Mutating a minibinder against a DP-EP family protein

The target is a DP-EP family protein from the Telluria group: MQENTTTEPEFDNVQVTAIPYVDENGKTKYRTTFNPETVTVTTHDAILNYQLVAPTPDGVKFSKVSIKPEHSDQFSEPSISVSGKMVTFSDANTVKESLALTFHFTDSDGVEFLVDPEVDNNPPITKEI

The starting minibinder is: EDKKEIAEKYADRDLSGIEVLKSYKIGKMKGYYLNYNGKKFRMFFERLKEDTNSVMAVVFELDKNNKIKGAPYILDRQ

Here is the predicted structure of the unmutated complex.
């Protein structure tokens, strides 16, 4: 078993599923999951990657990402991959705090939905006092 | 533009113009610090299937202080 004990920035992959269901009114809705449910970031300059994975239907894609708070000096501007299946950004992680994201999705039928997961920043302890 | 060029060239096994300054392993991915066209980059790269150009690559541009500059380019080639 290989153990990585260096201070190199982490790469945190979050697996996202979005599963359709029909609500009581006959409308298509989505139930989403994140694994891990909340990302705890422990290195400076971490990379966060959110990836849509099976059993998510192929037609479900990220359509928009926003970051809260907008003034954040923690998160870089995110990008959505060409396939629409991944969102990536960096996290400076210099302040212990919780931050929020809003992910927007569309499916092949034009149904839209959104979710607001959180990221917990837990920066390394500074030795100098 | 440069971030896209780096990702596509690496996926196609073409390193022309790319200077690898440092590389390291992070899980199944490889992390790189690169020079290209007079600029610095960080790339995270995974070949998804052996003997193919199926890859996941994420490329960030760095500023002169080695801090991430702007949004990354993401290549997810099946």
């Amino acid at each position: 078993m290989q153990e990585n004990t260096t201070t190199e920035p982490e790469f945190d992959n979050v697996q996202v599923t979005a599963i359709p269901y029909v609500d009581e009114n006959g409308k298509t809705k989505y139930r989403t999951t994140f694994n891990p449910e909340t990302v705890t970031v422990t290195t400076h300059d971490a990379i966060l990657n959110y990836q849509l994975v099976a059993p998510t239907p192929d037609g479900v894609k990220f359509s928009k990402v926003s970051i809260k708070p907008e003034h954040s000096d923690q998160f870089s501007e995110p990008s959505i991959s060409v396939s629409g299946k991944m969102v990536t950004f960096s996290d400076a992680n210099t302040v212990k705090e919780s931050l929020a994201l809003t992910f927007h999705f569309t499916d092949s039928d034009g149904v839209e939905f959104l979710v607001d997961p959180e990221v917990d920043n837990n920066p390394p302890i500074t030795k100098e006092i | 533009e440069d971030k896209k060029e780096i990702a596509e060239k690496y996926a196609d096994r073409d390193l022309s113009g790319i200077e690898v300054l440092k590389s390291y392993k992070i899980g199944k991915m490889k992390g790189y610090y690169l020079n290209y066209n007079g600029k610095k980059f960080r790339m995270f790269f995974e070949r998804l299937k052996e003997d193919t150009n199926s890859v996941m690559a994420v490329v960030f541009e760095l500023d002169k202080n080695n801090k991430i500059k702007g949004a990354p380019y993401i290549l997810d080639r099946q």

All structures and binding outcomes here are computed predictions; nothing is measured.

Q: Round 1 mutates binder Phe44 to Glu and Ala71 to Ser. Phe44, on strand 3, rests against target Phe11 and Ile47, while loop residue Ala71 touches target Glu77. Does the pair make association less stable?

A: Yes, predicted stability falls, and the starting design remains the incumbent. Glu44 keeps the same neighbours, Ser71 hydrogen-bonds to the target's Glu77 backbone, and binder Arg42 gains contacts with target Asp45 and Ile47. A charge beside hydrophobic residues may be costly, though neither mutation is isolated.

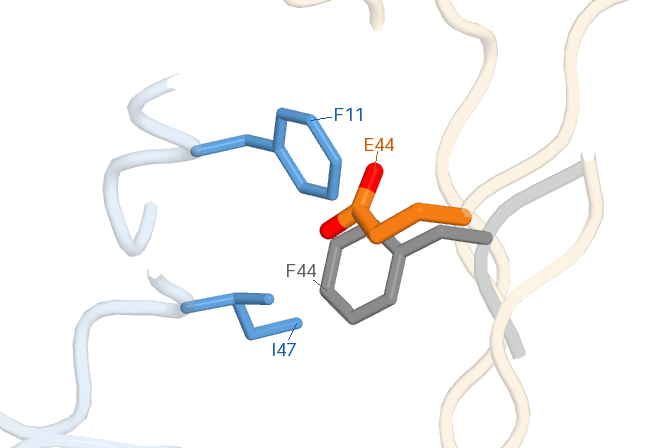
Phe44 to Glu beside target Phe11 and Ile47, with the old side chain gray, the new orange and the target blue. These views use one predicted model apiece and draw its polar contacts as dashes; the text follows the consensus of the predictions, so the two can differ.

Q: Round 2 mutates Lys22 to Tyr and Asp76 to Pro. Binder Lys22 forms a salt bridge with target Glu8; Asp76 hydrogen-bonds to target Ser81 and Ser83 and touches Met86. Is binding preserved, improved, or reduced?

A: Reduced, in the prediction, so the incumbent stays. The variant cannot be placed reliably. Losing polar partners or putting proline in strand 5 could be responsible.

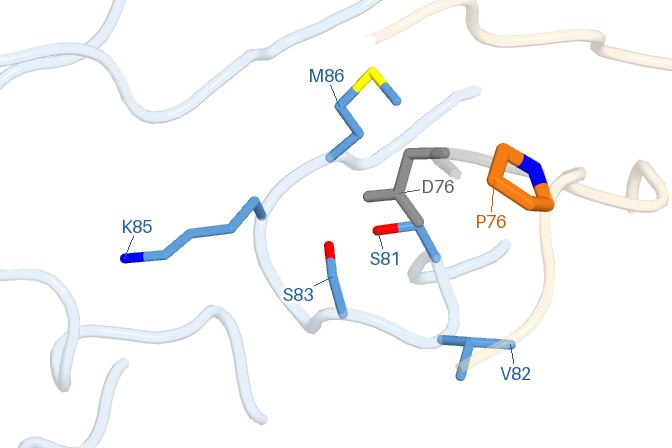
Asp76 to Pro, overlaid on the earlier pose, near target Ser81, Ser83 and Met86.

Q: Round 3 mutates binder Phe44 to Tyr, adding a hydroxyl to the ring against target Phe11 and Ile47. Should this be avoided?

A: No, it boosts predicted binding and becomes the incumbent. Tyr44 retains both contacts. Binder Tyr24 and Arg42 gain hydrogen bonds to the target backbone at Pro9 and Asp45 respectively, while Lys67 loses its salt bridge to target Asp45 and Asp76 its bond to target Ser81. Tyrosine may help settle its neighbours while preserving aromatic packing.

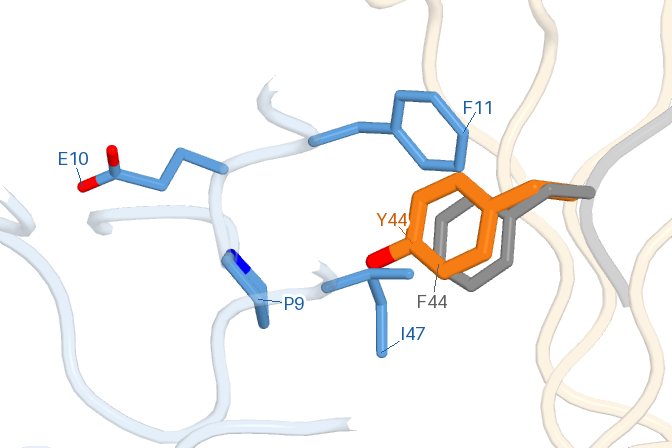
Phe44 to Tyr among target Pro9, Glu10, Phe11 and Ile47.

Q: Round 4 mutates Thr52 to Ser, at a binder loop position without lasting target contact. Does association become less stable?

A: No, modelled stability is about the same, and the incumbent stays. Ser52 forms no lasting contact either, so the missing methyl probably matters little.

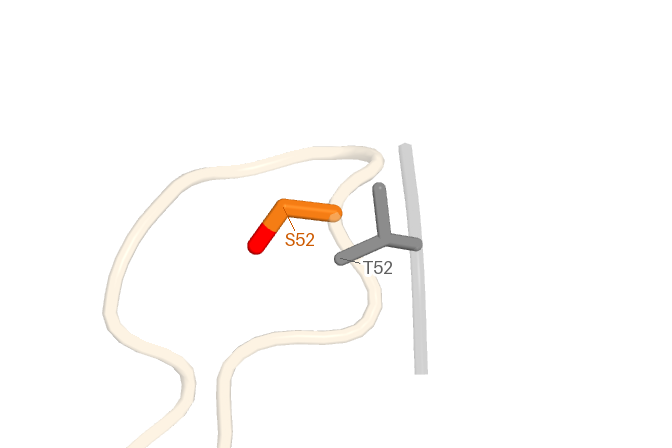
Thr52 to Ser, with no target residue close enough to draw.

Q: Round 5 mutates Glu19 to Asp, a binder strand 1 position that does not consistently meet the target. Is binding preserved, improved, or reduced?

A: Preserved, as computed, leaving the incumbent unchanged. Asp19 keeps the charge and is equally uninvolved, which likely explains the tie.

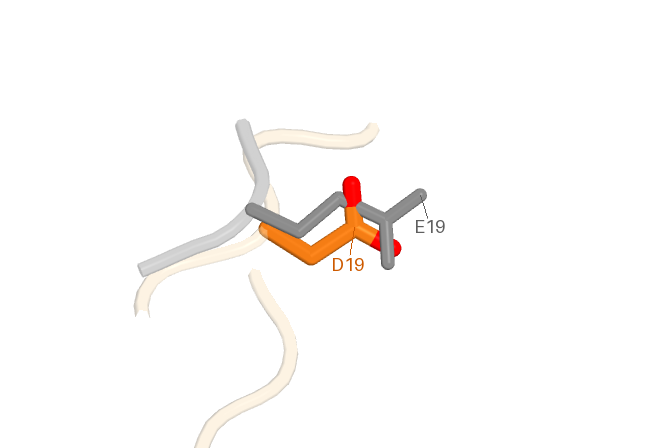
Glu19 to Asp, with no target residue in range.

Q: Round 6 mutates Ile26 to Val and Leu75 to Met. Binder Ile26, on strand 1, lies against target Glu10 and Phe11; Leu75 has no regular target partner. Should the pair be avoided?

A: Not necessarily; it is predicted to be neutral, and is not kept. Val26 reaches both target residues and Met75 engages none, so packing appears little changed.

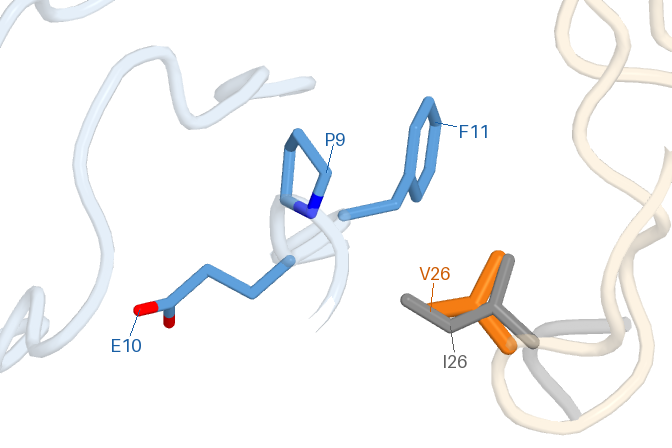
Ile26 to Val beside target Pro9, Glu10 and Phe11.

Q: Round 7 mutates Tyr24 to Lys and Phe60 to Gln. Binder Tyr24, on strand 1, touches target Glu8 and bonds to the Pro9 backbone. Phe60, on strand 4, covers target Ile47, Thr88, Phe89 and Ser90. Is association destabilized?

A: Yes, the predicted loss is large, and the incumbent stays. The binder sits differently, with neither new residue holding the target. Flexible polar chains probably cannot replace the rings' broad surfaces, though the blame cannot be divided.

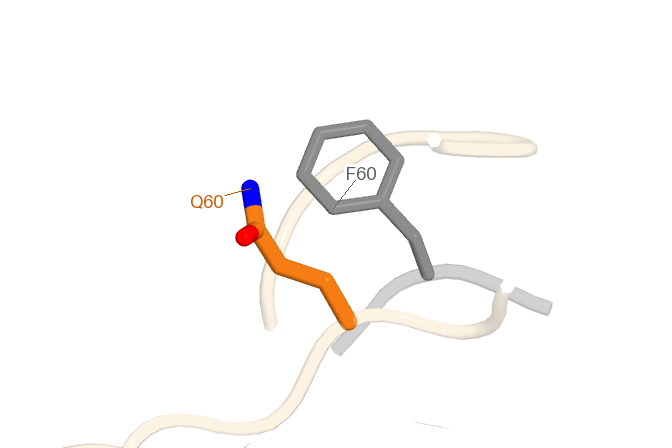
Phe60 to Gln, with the old binder overlaid on the new pose and no target residue in range.

Q: Round 8 mutates Tyr44 to Gly and Met56 to Gly. Both binder residues touch target Phe11; Tyr44 also meets target Ile47, and Met56, on strand 4, target Met86. Is binding preserved, improved, or reduced?

A: Predicted binding is reduced, and the pair is dropped. Neither glycine maintains contact, and binder Tyr24 loses its hydrogen bond. Binder Arg42 and Ile74 pick up target Ile47 and Ile80 respectively, apparently too little to replace the packing around Phe11.

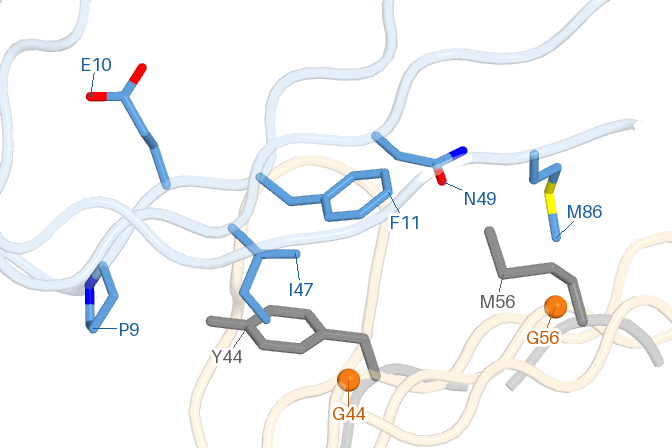
Tyr44 to Gly and Met56 to Gly around target Phe11, Ile47 and Met86.

Q: Round 9 mutates binder Arg42 to Tyr. From strand 3, the arginine touches target Pro9 and bonds to the Asp45 backbone. Should this be avoided?

A: Not necessarily; the prediction is neutral, and Arg42 stays. Tyr42 lies against target Phe11 and Ile47 in a different binding arrangement, where new packing may offset the lost bond.

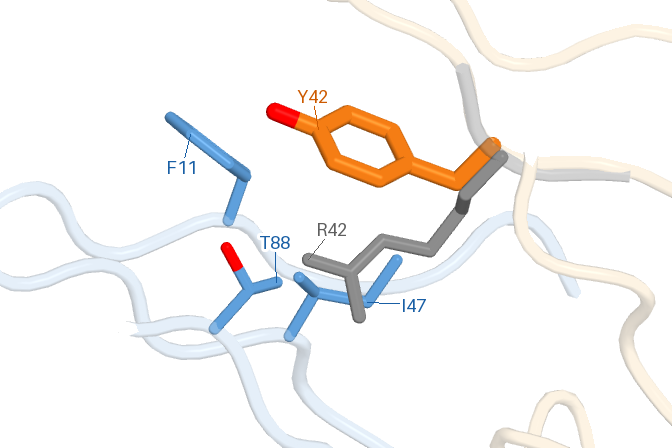
Arg42 to Tyr near target Phe11, Ile47 and Thr88, with the old binder overlaid on the new pose.

Q: Round 10 mutates Gly70 to Glu and Ala71 to Phe. In this binder loop, Gly70 grazes target Ser76 and Glu77, and Ala71 rests on that same glutamate. Does association become less stable?

A: Yes, far less stable in the prediction, so the incumbent holds. No dependable arrangement emerges. Charge repulsion from target Glu77, crowding by the ring and lost glycine flexibility are all plausible causes.

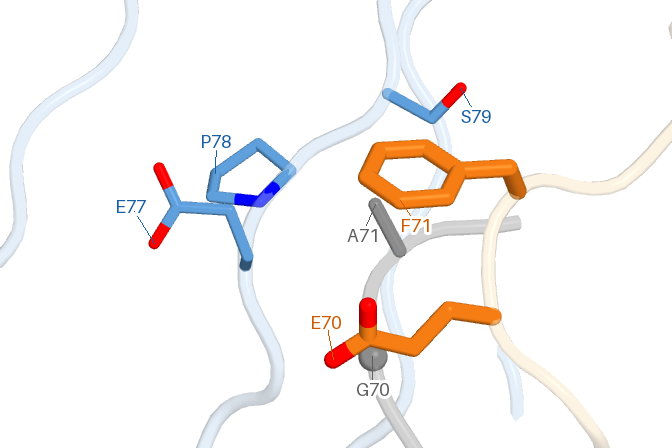
Gly70 to Glu and Ala71 to Phe near target Glu77, Pro78 and Ser79.

Q: Round 11 mutates Tyr24 to His and Ile68 to Val. Binder Tyr24 meets target Glu8 and the Pro9 backbone, and loop residue Ile68 touches target Ser90. Is binding preserved, improved, or reduced?

A: Preserved, as modelled, with no change of incumbent. His24 still touches target Glu8, and Val68 target Ser90. The bond to Pro9 disappears, suggesting that it is dispensable here.

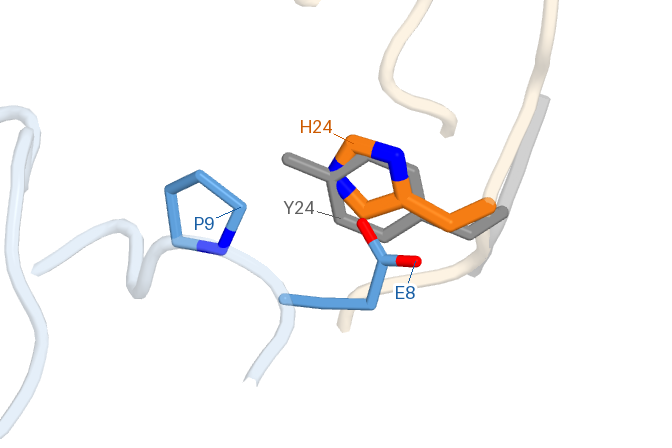
Tyr24 to His beside target Glu8 and Pro9.

Q: Round 12 mutates binder Ala71 to Val, enlarging the side chain against target Glu77. Should this be avoided?

A: Yes, expected binding drops sharply, and alanine stays. The binder again has no reliable placement. Together with round 10, this suggests that the loop has little room for bulk here.

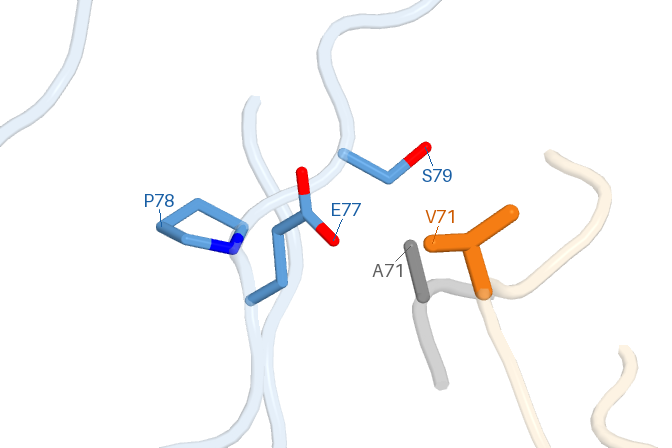
Ala71 to Val near target Glu77, Pro78 and Ser79.

Q: Round 13 mutates binder Tyr24 to Phe, removing the hydroxyl from a residue that touches target Glu8 and bonds to Pro9. Does association become less stable?

A: Yes, computed stability declines, and tyrosine stays. Phe24 keeps the Glu8 contact without the bond. Binder Arg42 also lets go of target Pro9 and Asp45, and Ile68 of target Ser90. Since histidine is tolerated without that bond, a ring with some polarity may be what matters.

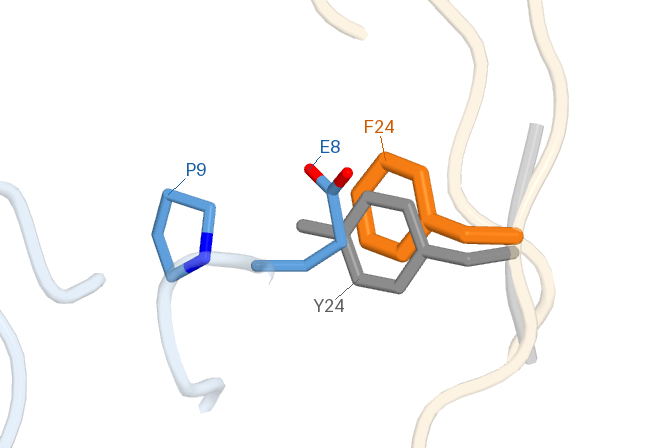
Tyr24 to Phe beside target Glu8 and Pro9.

Q: Round 14 mutates Lys4 to Glu and Met56 to Phe. Binder Lys4, in helix 1, has no lasting target contact; Met56 lies against target Phe11 and Met86. Is binding preserved, improved, or reduced?

A: Improved, in the prediction, and both enter the incumbent. Phe56 keeps the same partners, while Glu4 has none. A rigid ring may fill this hydrophobic patch better, but the charge reversal could also contribute.

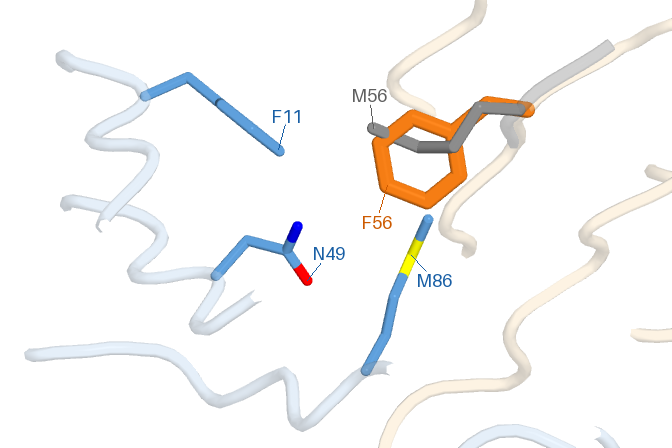
Met56 to Phe among target Phe11, Asn49 and Met86.

Q: Round 15 mutates binder Ile26 to Val alone, shortening the side chain on target Glu10 and Phe11. Should this be avoided?

A: Yes, on its own it lowers predicted binding, so the incumbent stays. Val26 keeps target Phe11 but loses Glu10. Given the tie in round 6, valine's reach may be marginal and depend on the rest of the binder.

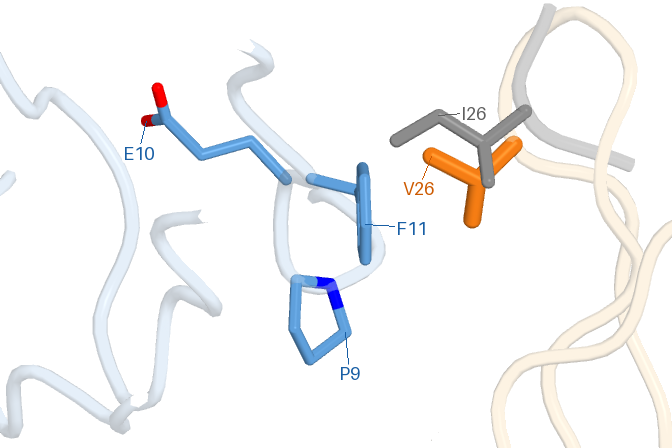
Ile26 to Val near target Pro9, Glu10 and Phe11.

Q: Round 16 mutates binder Tyr44 to Phe, restoring the original ring against target Phe11 and Ile47. Is association destabilized?

A: Yes, the modelled association weakens, and Tyr44 stays. Both contacts survive, but binder Tyr24 loses its bond to target Pro9. This mirrors round 3 and suggests that the hydroxyl helps organize nearby contacts.

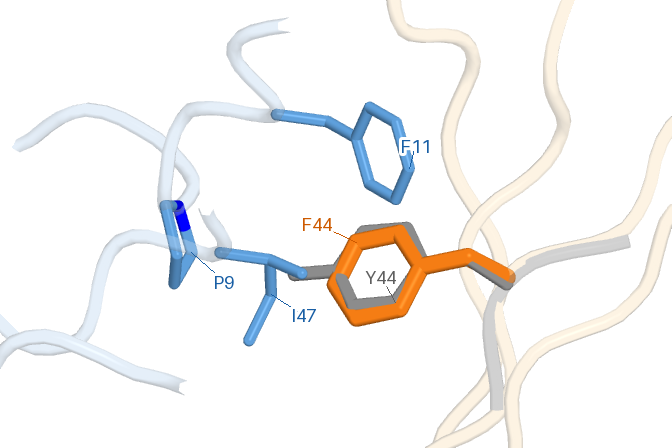
Tyr44 to Phe beside target Pro9, Phe11 and Ile47.

Q: Round 17 mutates Phe56 to Leu and Ile74 to Leu. Binder Phe56 meets target Phe11 and Met86; Ile74, on strand 5, meets target Ser79, Ser81 and Thr88. Is binding preserved, improved, or reduced?

A: Greatly reduced, as predicted, and neither is kept. Leu74 retains its partners and adds target Met86, but Leu56 loses target Phe11, and binder Tyr24 loses its hydrogen bond. Lost ring-to-ring packing is a likely cause, though the mutations are not separated.

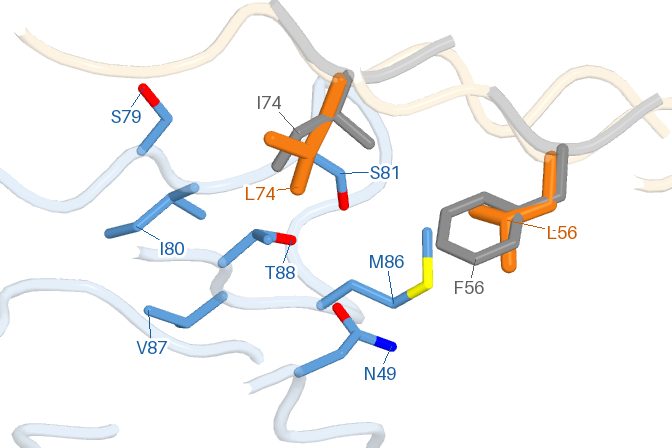
Phe56 to Leu and Ile74 to Leu near target Ser79, Ser81, Met86 and Thr88.

Q: Round 18 mutates Ile26 to Val and Gln78 to Arg. Binder Ile26 touches target Glu10 and Phe11, while the C-terminal Gln78 has no regular target partner. Should the pair be avoided?

A: No, it boosts predicted binding and becomes the incumbent. Val26 reaches both partners, and Arg78 brushes target Gln51 and Met86. Valine alone does worse on this background in round 15, so the gain points to Arg78, although its faint contacts do not explain why.

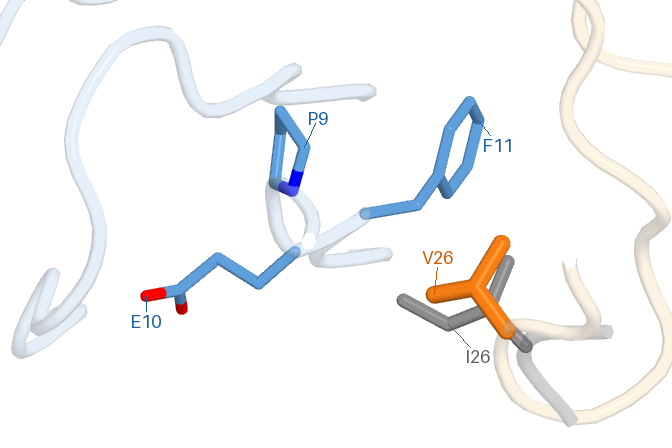
Ile26 to Val alongside target Pro9, Glu10 and Phe11.

The best design carries Lys4 to Glu, Ile26 to Val, Phe44 to Tyr, Met56 to Phe and Gln78 to Arg. Its interface is confidently modelled, and its predicted binding is far better than at the start.

Its sequence is: EDKEEIAEKYADRDLSGIEVLKSYKVGKMKGYYLNYNGKKFRMYFERLKEDTNSVFAVVFELDKNNKIKGAPYILDRR

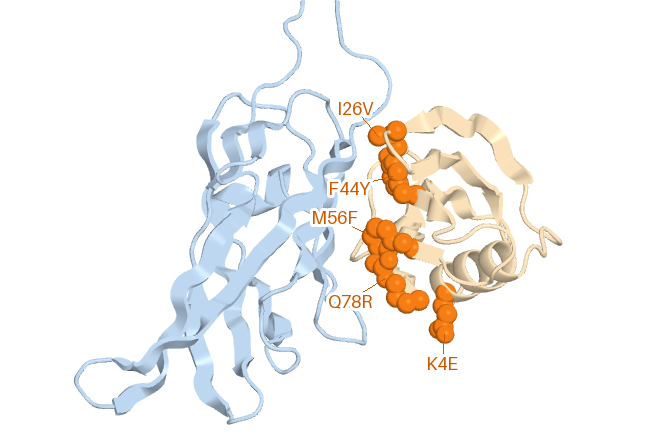
The final complex, with the target pale blue, the binder pale orange and the mutated side chains as orange spheres.

The predictions favor a binder that surrounds target Phe11, Ile47 and Met86 with hydrophobic strand residues: tyrosine at 44, probably phenylalanine at 56 and 60, and isoleucine at 26, or valine when Arg78 accompanies it. They favor a polar ring at binder position 24, beside target Glu8 and Pro9, and a small alanine at 71 against target Glu77. Binder Lys22 supplies a salt bridge to target Glu8, and Pro72 and Ile74 lie along target Ser79 and Thr88, though none is tested alone.

The predictions disfavor bulk at binder position 71 and phenylalanine in place of Tyr24 or Tyr44. With less certainty, because the mutations come in pairs, they also disfavor charge at 44, proline at 76, and trading the interface rings for glycine, leucine or flexible polar chains.